The target is an ECF sigma factor, or possibly one domain of it: MAALCKSGYTMDTQHKAIRALLSSMAPTRAEEAVRRVGLPSDEETAVLAVDVHGRSCLQVAEQLYVSVDTVKRLRRSAYQKLQDEIYTTR

The starting nanobody, numbered sequentially along its chain: QLQLVESGGGLVQAGGSMRLSCAASGSISTSLMGWHRQAPGKQRELVAAIVGGRTYYDDSVKGRFTISRDNTKNTVYLQMNSLKVEDTAVYYCARLEADDDGGYKYWGQGTQVTVSS

In silico complex, binder last:
């Protein structure tokens, strides 16, 4: 269960939308989309693990040897960059 | 409960155009809305999504499909141009949630699009 990563308080609408978009794609498509952005490696790892593959922030924090708060900060930073890159221009 | 009703599907020749509509029973102005499709024997796949003024398209439809929304009518549209036989599928409208438990979707009933050569 990803309870530590849950939106238990108000997330801004853009962050909610990015999370919903990634989770609605097939995992291989979501991974491709995230990797195409060229995120810093820690940010990429956190987003792929949590938002694409559904791991909890606690699991990822243990894997990366960082705090849960650090995982949350990495994801928030990644979302800002994803918002700028993942959508298409018509 | 949110209800989504798709319409506008049917038979069209390759190269043709078609517009799908998805009427929502409640406000969708701040929601991530998407169109998915499922061809026979294949998995349902996300085709296009819209939230606010931002859109996403699968590579297979970029430049041919346009998603749009009319918030006063609580309706999402999918304009499909330059249709190909490969676009033949049941098309589903969905509201995509950034939820407390991961993601889940409210689905419509689907509308059949058949592209003939």
């Amino acid at each position: 269960m990803a309870a530590l990563c849950k939106s238990g308080y108000t997330m801004d609408t853009q962050h909610k939308a990015i999370r919903a978009l990634l989770s609605s794609m097939a995992p291989t498509r979501a991974e491709e989309a995230v990797r195409r952005v060229g995120l810093p490696s820690d940010e990429e790892t956190a987003v792929l693990a949590v938002d694409v593959h559904g791991r909890s922030c606690l699991q990822v924090a243990e894997q990366l040897y960082v705090s849960v708060d650090t995982v949350k900060r990495l994801r928030r930073s990644a979302y800002q960059k994803l918002q700028d890159e993942i959508y298409t221009t018509r | 409960q949110l209800q989504l009703v798709e319409s506008g599907g049917g038979l069209v020749q390759a190269g043709g155009s078609m517009r799908l509509s998805c009427a929502a029973s409640g406000s969708i102005s701040t929601s991530l809305m998407g169109w998915h499709r499922q061809a026979p024997g294949k998995q349902r796949e996300l085709v296009a999504a819209i939230v606010g003024g931002r859109t996403y398209y699968d590579d297979s439809v970029k430049g041919r499909f346009t998603i749009s929304r009319d918030n006063t009518k609580n309706t999402v549209y999918l304009q499909m141009n330059s249709l190909k036989v490969e676009d033949t599928a049941v098309y589903y409208c969905a509201r995509l949630e950034a939820d407390d438990d991961g993601g889940y979707k409210y689905w419509g009933q689907g509308t059949q699009v058949t592209v003939s050569s």

All structures and effects described here are a model's predictions, plausible but untested by experiment.

The first step is Y57->F in the binder's CDR2, where the tyrosine only grazes target T88. Predicted affinity increases over the start, and this variant becomes the working design. F57 rests against T88 and hydrogen-bonds to it through the backbone. Losing the hydroxyl may let the ring settle closer to this target loop.

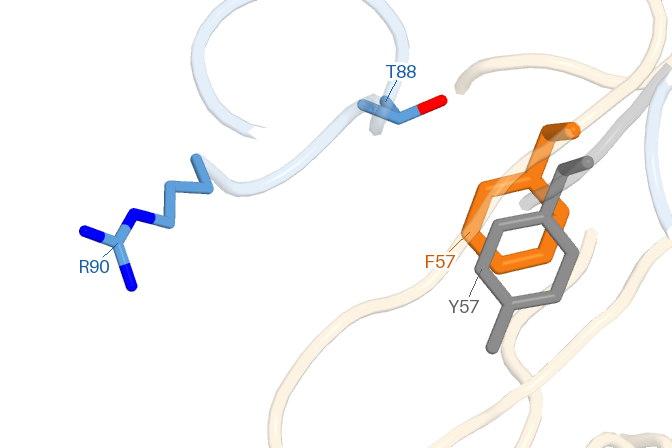
Y57->F beside target T88 and R90, with the old side chain gray, the new one orange and target residues blue. Throughout, dashed lines are the polar contacts of just the one model drawn; a bond that most other predictions lack is treated as absent in the text.

Next come L96->I and A98->V in CDR3, where L96 touches target S24 and A98 lies against target K16, R19 and A20. Given these swaps, the binder is predicted to bind worse, so neither is kept. I96 moves to A20, V98 keeps the alanine's partners, and binder F57 loses its bond to target T88. Beta-branched side chains may fit this helix less well, though either swap could be responsible.

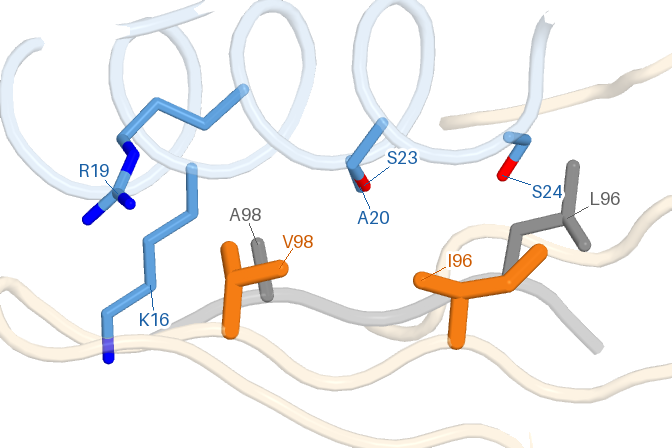
L96->I and A98->V with target K16, R19, A20, S23 and S24.

Y56->S and L96->N replace a ring lying on target L21 and M25 and the leucine on target S24. With both, the binder is predicted to grip far worse, and the working design stands. The model finds no reliable placement for the variant. Small polar residues plausibly leave this partly hydrophobic surface uncovered.

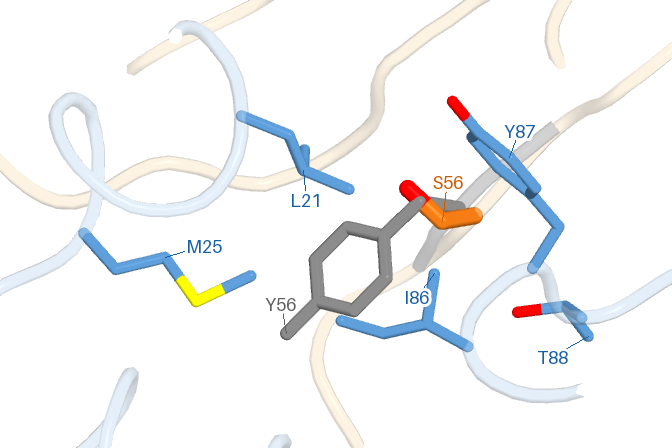
Y56->S laid onto the earlier pose, near target L21, M25 and Y87.

The next step pairs T30->N in CDR1 with G103->P in CDR3. T30 has no lasting contact, and G103 skims target S23. Note on this pair: it improves predicted affinity, and both swaps carry forward. P103 sits against S23, while N30 just reaches target T13. Binder D100 also meets target M11, and binder K105 bonds to the S23 backbone. Proline may stiffen the loop in a useful shape, but its share cannot be separated from that of N30.

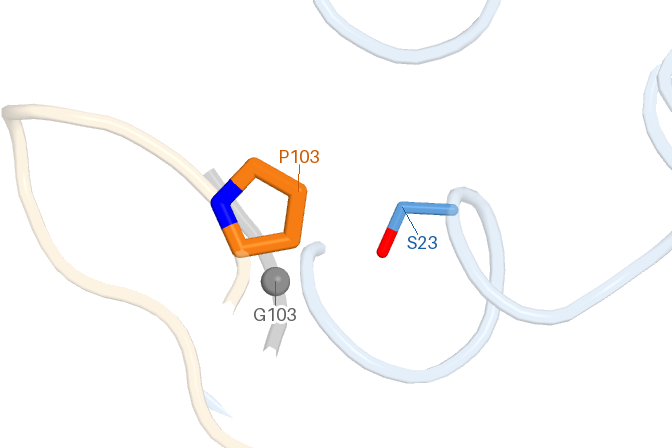
G103->P beside target S23.

R54->G comes with F57->Y. R54 lies against target Q83 and Y87, and F57 holds target T88. With these swaps, the binder is expected to rank far below the working design, so both are dropped. G54 only brushes target Y87, T88 and T89, and Y57 makes no steady contact. Undoing the first step probably explains part of the loss, and removing the long arginine may add to it.

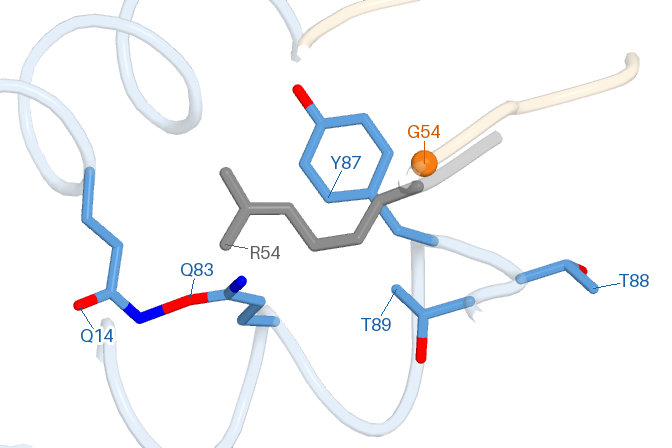
R54->G with target Q83, Y87, T88 and T89.

G102->Q changes a CDR3 glycine that lightly touches target R19. The swap severely compromises predicted affinity and is set aside. Q102 finds no stable partner, and binder D100 and K105 lose their links to target M11 and S23, respectively. The loop may need a backbone turn that glycine makes most easily.

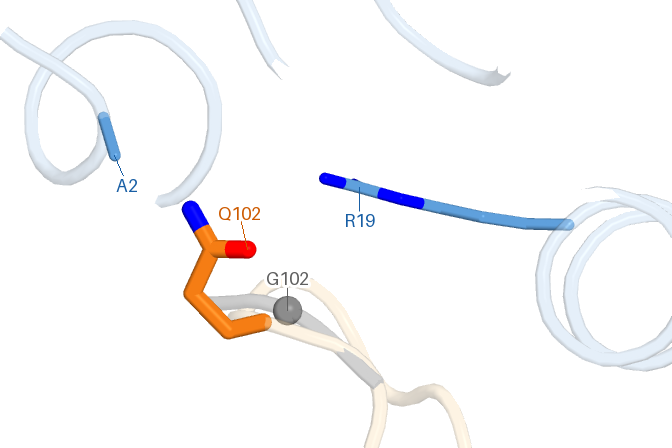
G102->Q near target A2 and R19.

D101->N removes the charge from a residue with no persistent contact in the working design. Predicted affinity is maintained, and D101 stays. N101 grazes target A3 and K6, while binder K62 comes near the similarly charged target R36. The charge at 101 seems to matter little here.

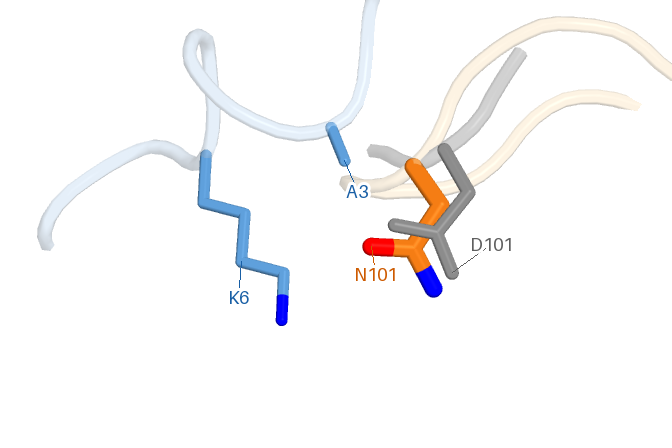
D101->N near target A3 and K6.

Y56->L and D100->Q alter the ring on target L21 and M25 and the aspartate on target M11. Given this pair, the binder is expected to bind far worse, and neither is retained. No dependable pose emerges. Both variants lacking Y56 fare badly, which suggests that even a hydrophobic leucine cannot replace the ring, although each carries a second swap.

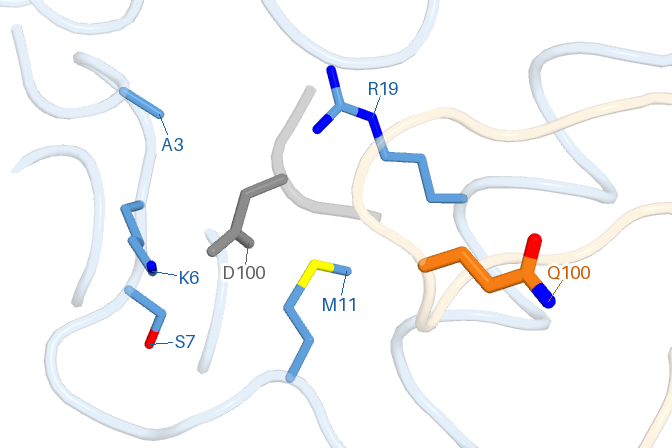
D100->Q laid onto the earlier pose, near target K6, S7 and M11.

V51->Y enlarges a CDR2 residue that touches target A17 and Y87. With it, the modelled binder grips about the same, so the working design keeps valine. Y51 covers target T13, Q14 and A17 but leaves Y87. Binder L46, R54 and D100 lose contact with target S24, Q83 and M11, respectively, which may cancel what the ring adds.

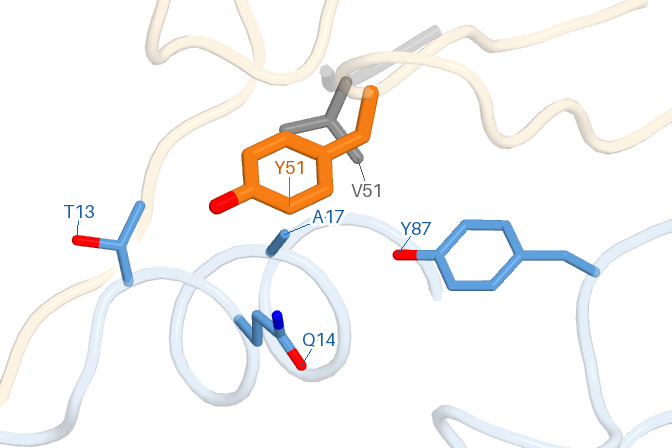
V51->Y with target T13, Q14, A17 and Y87.

V51->F is then paired with K105->H. V51 touches target A17 and Y87, while K105 bonds to the backbone of target S23 and leans on S24. Note on these swaps: they improve predicted affinity, and both enter the working design. F51 covers target T13, Q14 and A17, and H105 lies against target A20 and S24 while bonding to S23. Binder L32 also reaches A17, and binder H36 bonds to the S24 backbone. Two rings may seat the binder more fully along the helix. Since tyrosine at 51 reaches the same residues without a gain, those contacts alone do not explain the result.

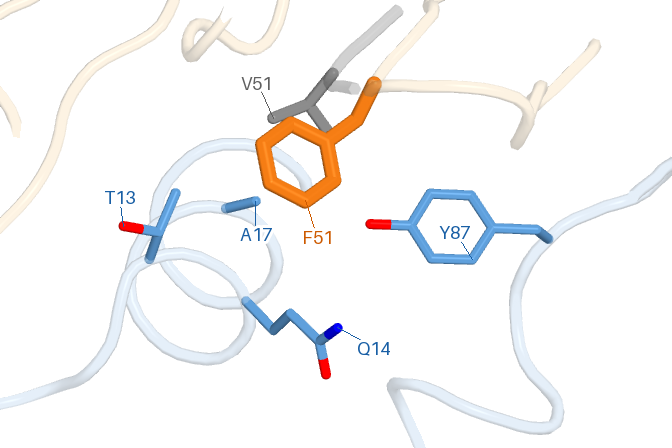
V51->F with target T13, Q14, A17 and Y87.

L96->P and D99->P change the leucine on target S24 and an aspartate whose backbone bonds to target R19. With them, the binder is predicted to rank far below the working design, which is unchanged. The variant cannot be placed with confidence. Proline restricts the backbone and lacks an amide hydrogen, so either swap could distort CDR3.

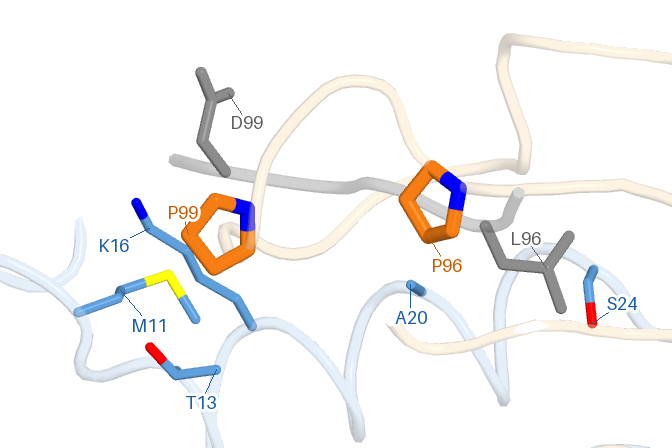
L96->P and D99->P laid onto the earlier pose, near target K16, A20 and S24.

R54->G now comes alone, at an arginine that bonds to the backbone of target Q83 and lies along Y87. The swap sharply compromises predicted affinity and is discarded. G54 scarcely reaches target Y87 and T88, the pose shifts, and binder F57 and K62 let go of T88. The side chain at 54 appears to brace CDR2 against the target's C-terminal loop.

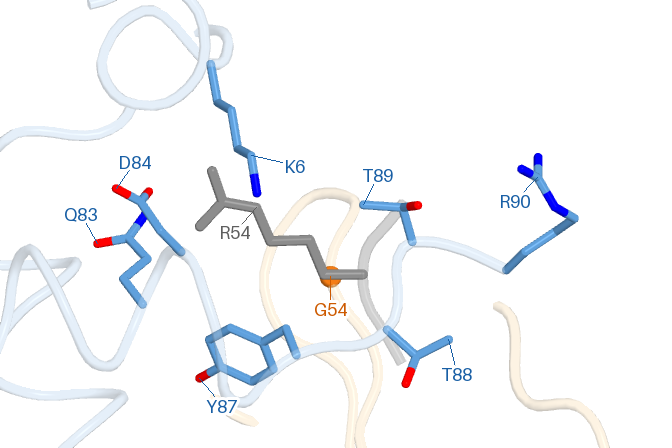
R54->G with target Q83, D84, Y87 and T88.

D99->E and D100->F follow. D99 makes its backbone bond to target R19, and D100 touches target K6 and M11 while bonding to S7. Relative to the working design, predicted affinity decreases, so both aspartates stay. E99 has no lasting contact, F100 lies against R19, and binder H105 loses target A20 and S23. The larger side chains probably rearrange a loop that relies on short polar contacts.

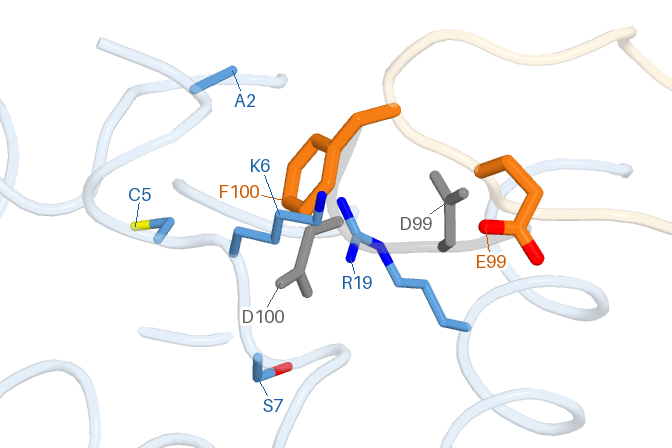
D99->E and D100->F near target K6, S7 and R19, with the old binder laid onto the new pose.

R54->P and A98->L change the arginine on target Q83 and Y87 and the alanine on target R19 and A20. Given both, the binder is predicted to bind far worse, and the pair is dropped. L98 keeps the alanine's partners, but P54 retains only Y87. Binder F57 releases target T88, and binder D99 loses its bond to R19. The T88 loss echoes glycine at 54, though leucine's bulk may also contribute.

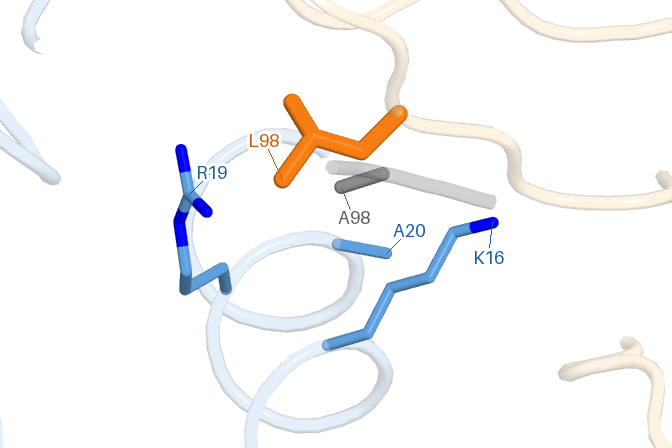
A98->L with target K16, R19 and A20.

F57->Y and L96->K alter the residues resting on target T88 and S24, respectively. With these, the binder is expected to grip worse, and the working design stands. Y57 keeps the backbone bond to T88 but loses its packing. K96 hydrogen-bonds to S24, while binder L32, H36 and H105 lose contact with target A17, S24 and A20, respectively. The new polar bond seems a poor trade for close packing.

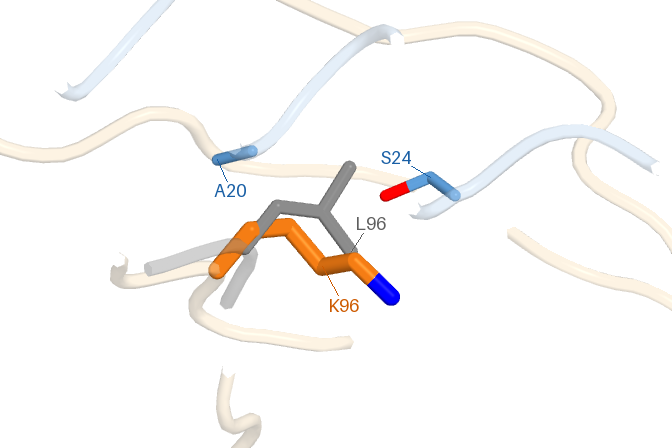
L96->K with target A20 and S24.

R54->Q puts a neutral side chain in place of the arginine on target Q83 and Y87. Note on this swap: it leaves predicted affinity about as is, and R54 stays. Q54 preserves both the Q83 backbone bond and the Y87 contact. Elsewhere, the binder gains contact with target Y9, while its D100 leaves target K6 and its H105 loses the bond to target S23. Taken with glycine and proline, this suggests that reach and hydrogen bonding matter more at 54 than charge.

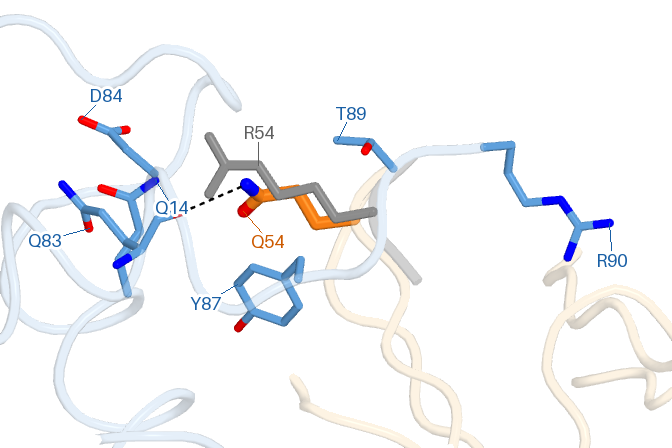
R54->Q with target Q83, D84 and Y87.

The best design of the series carries T30->N, V51->F, Y57->F, G103->P and K105->H. It has a confidently modelled interface and is predicted to bind far better than the start.

Its sequence: QLQLVESGGGLVQAGGSMRLSCAASGSISNSLMGWHRQAPGKQRELVAAIFGGRTYFDDSVKGRFTISRDNTKNTVYLQMNSLKVEDTAVYYCARLEADDDGPYHYWGQGTQVTVSS

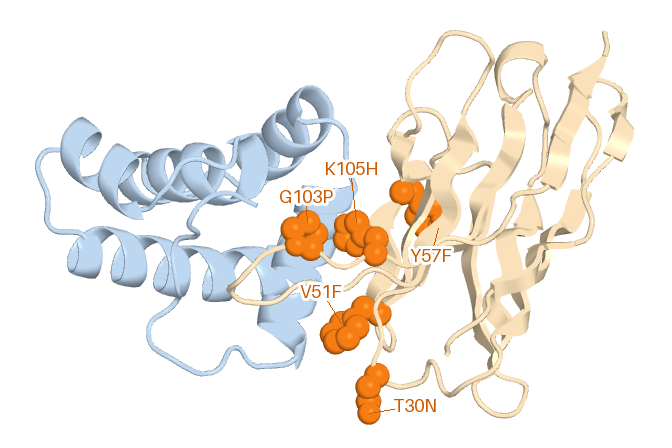
The whole final complex, with the target pale blue, the binder pale orange and side chains that differ from the start as orange spheres.

The predictions favor a binder that covers the target helix from T13 to S24 while holding the loop at target Y87 and T88. At that loop, they favor phenylalanine at binder position 57 and a long hydrogen-bond donor, arginine or glutamine, at 54. Single swaps support both choices, as they do glycine at 102.

Along the helix, the favored binder offers hydrophobic surface through L32, F51, Y56 and L96, a small residue at 98, and P103 and H105 beside target S23. Its short D99 and D100 supply polar contacts to target R19 and the N-terminal loop. These preferences rest on modelled contacts and paired swaps, so each is less certain, while binder position 101 tolerates asparagine. The predictions argue against stripping the side chain from 54 or putting glutamine at 102 and, more tentatively, against removing the ring at 56, enlarging 98 to 100, or placing proline at 54, 96 or 99.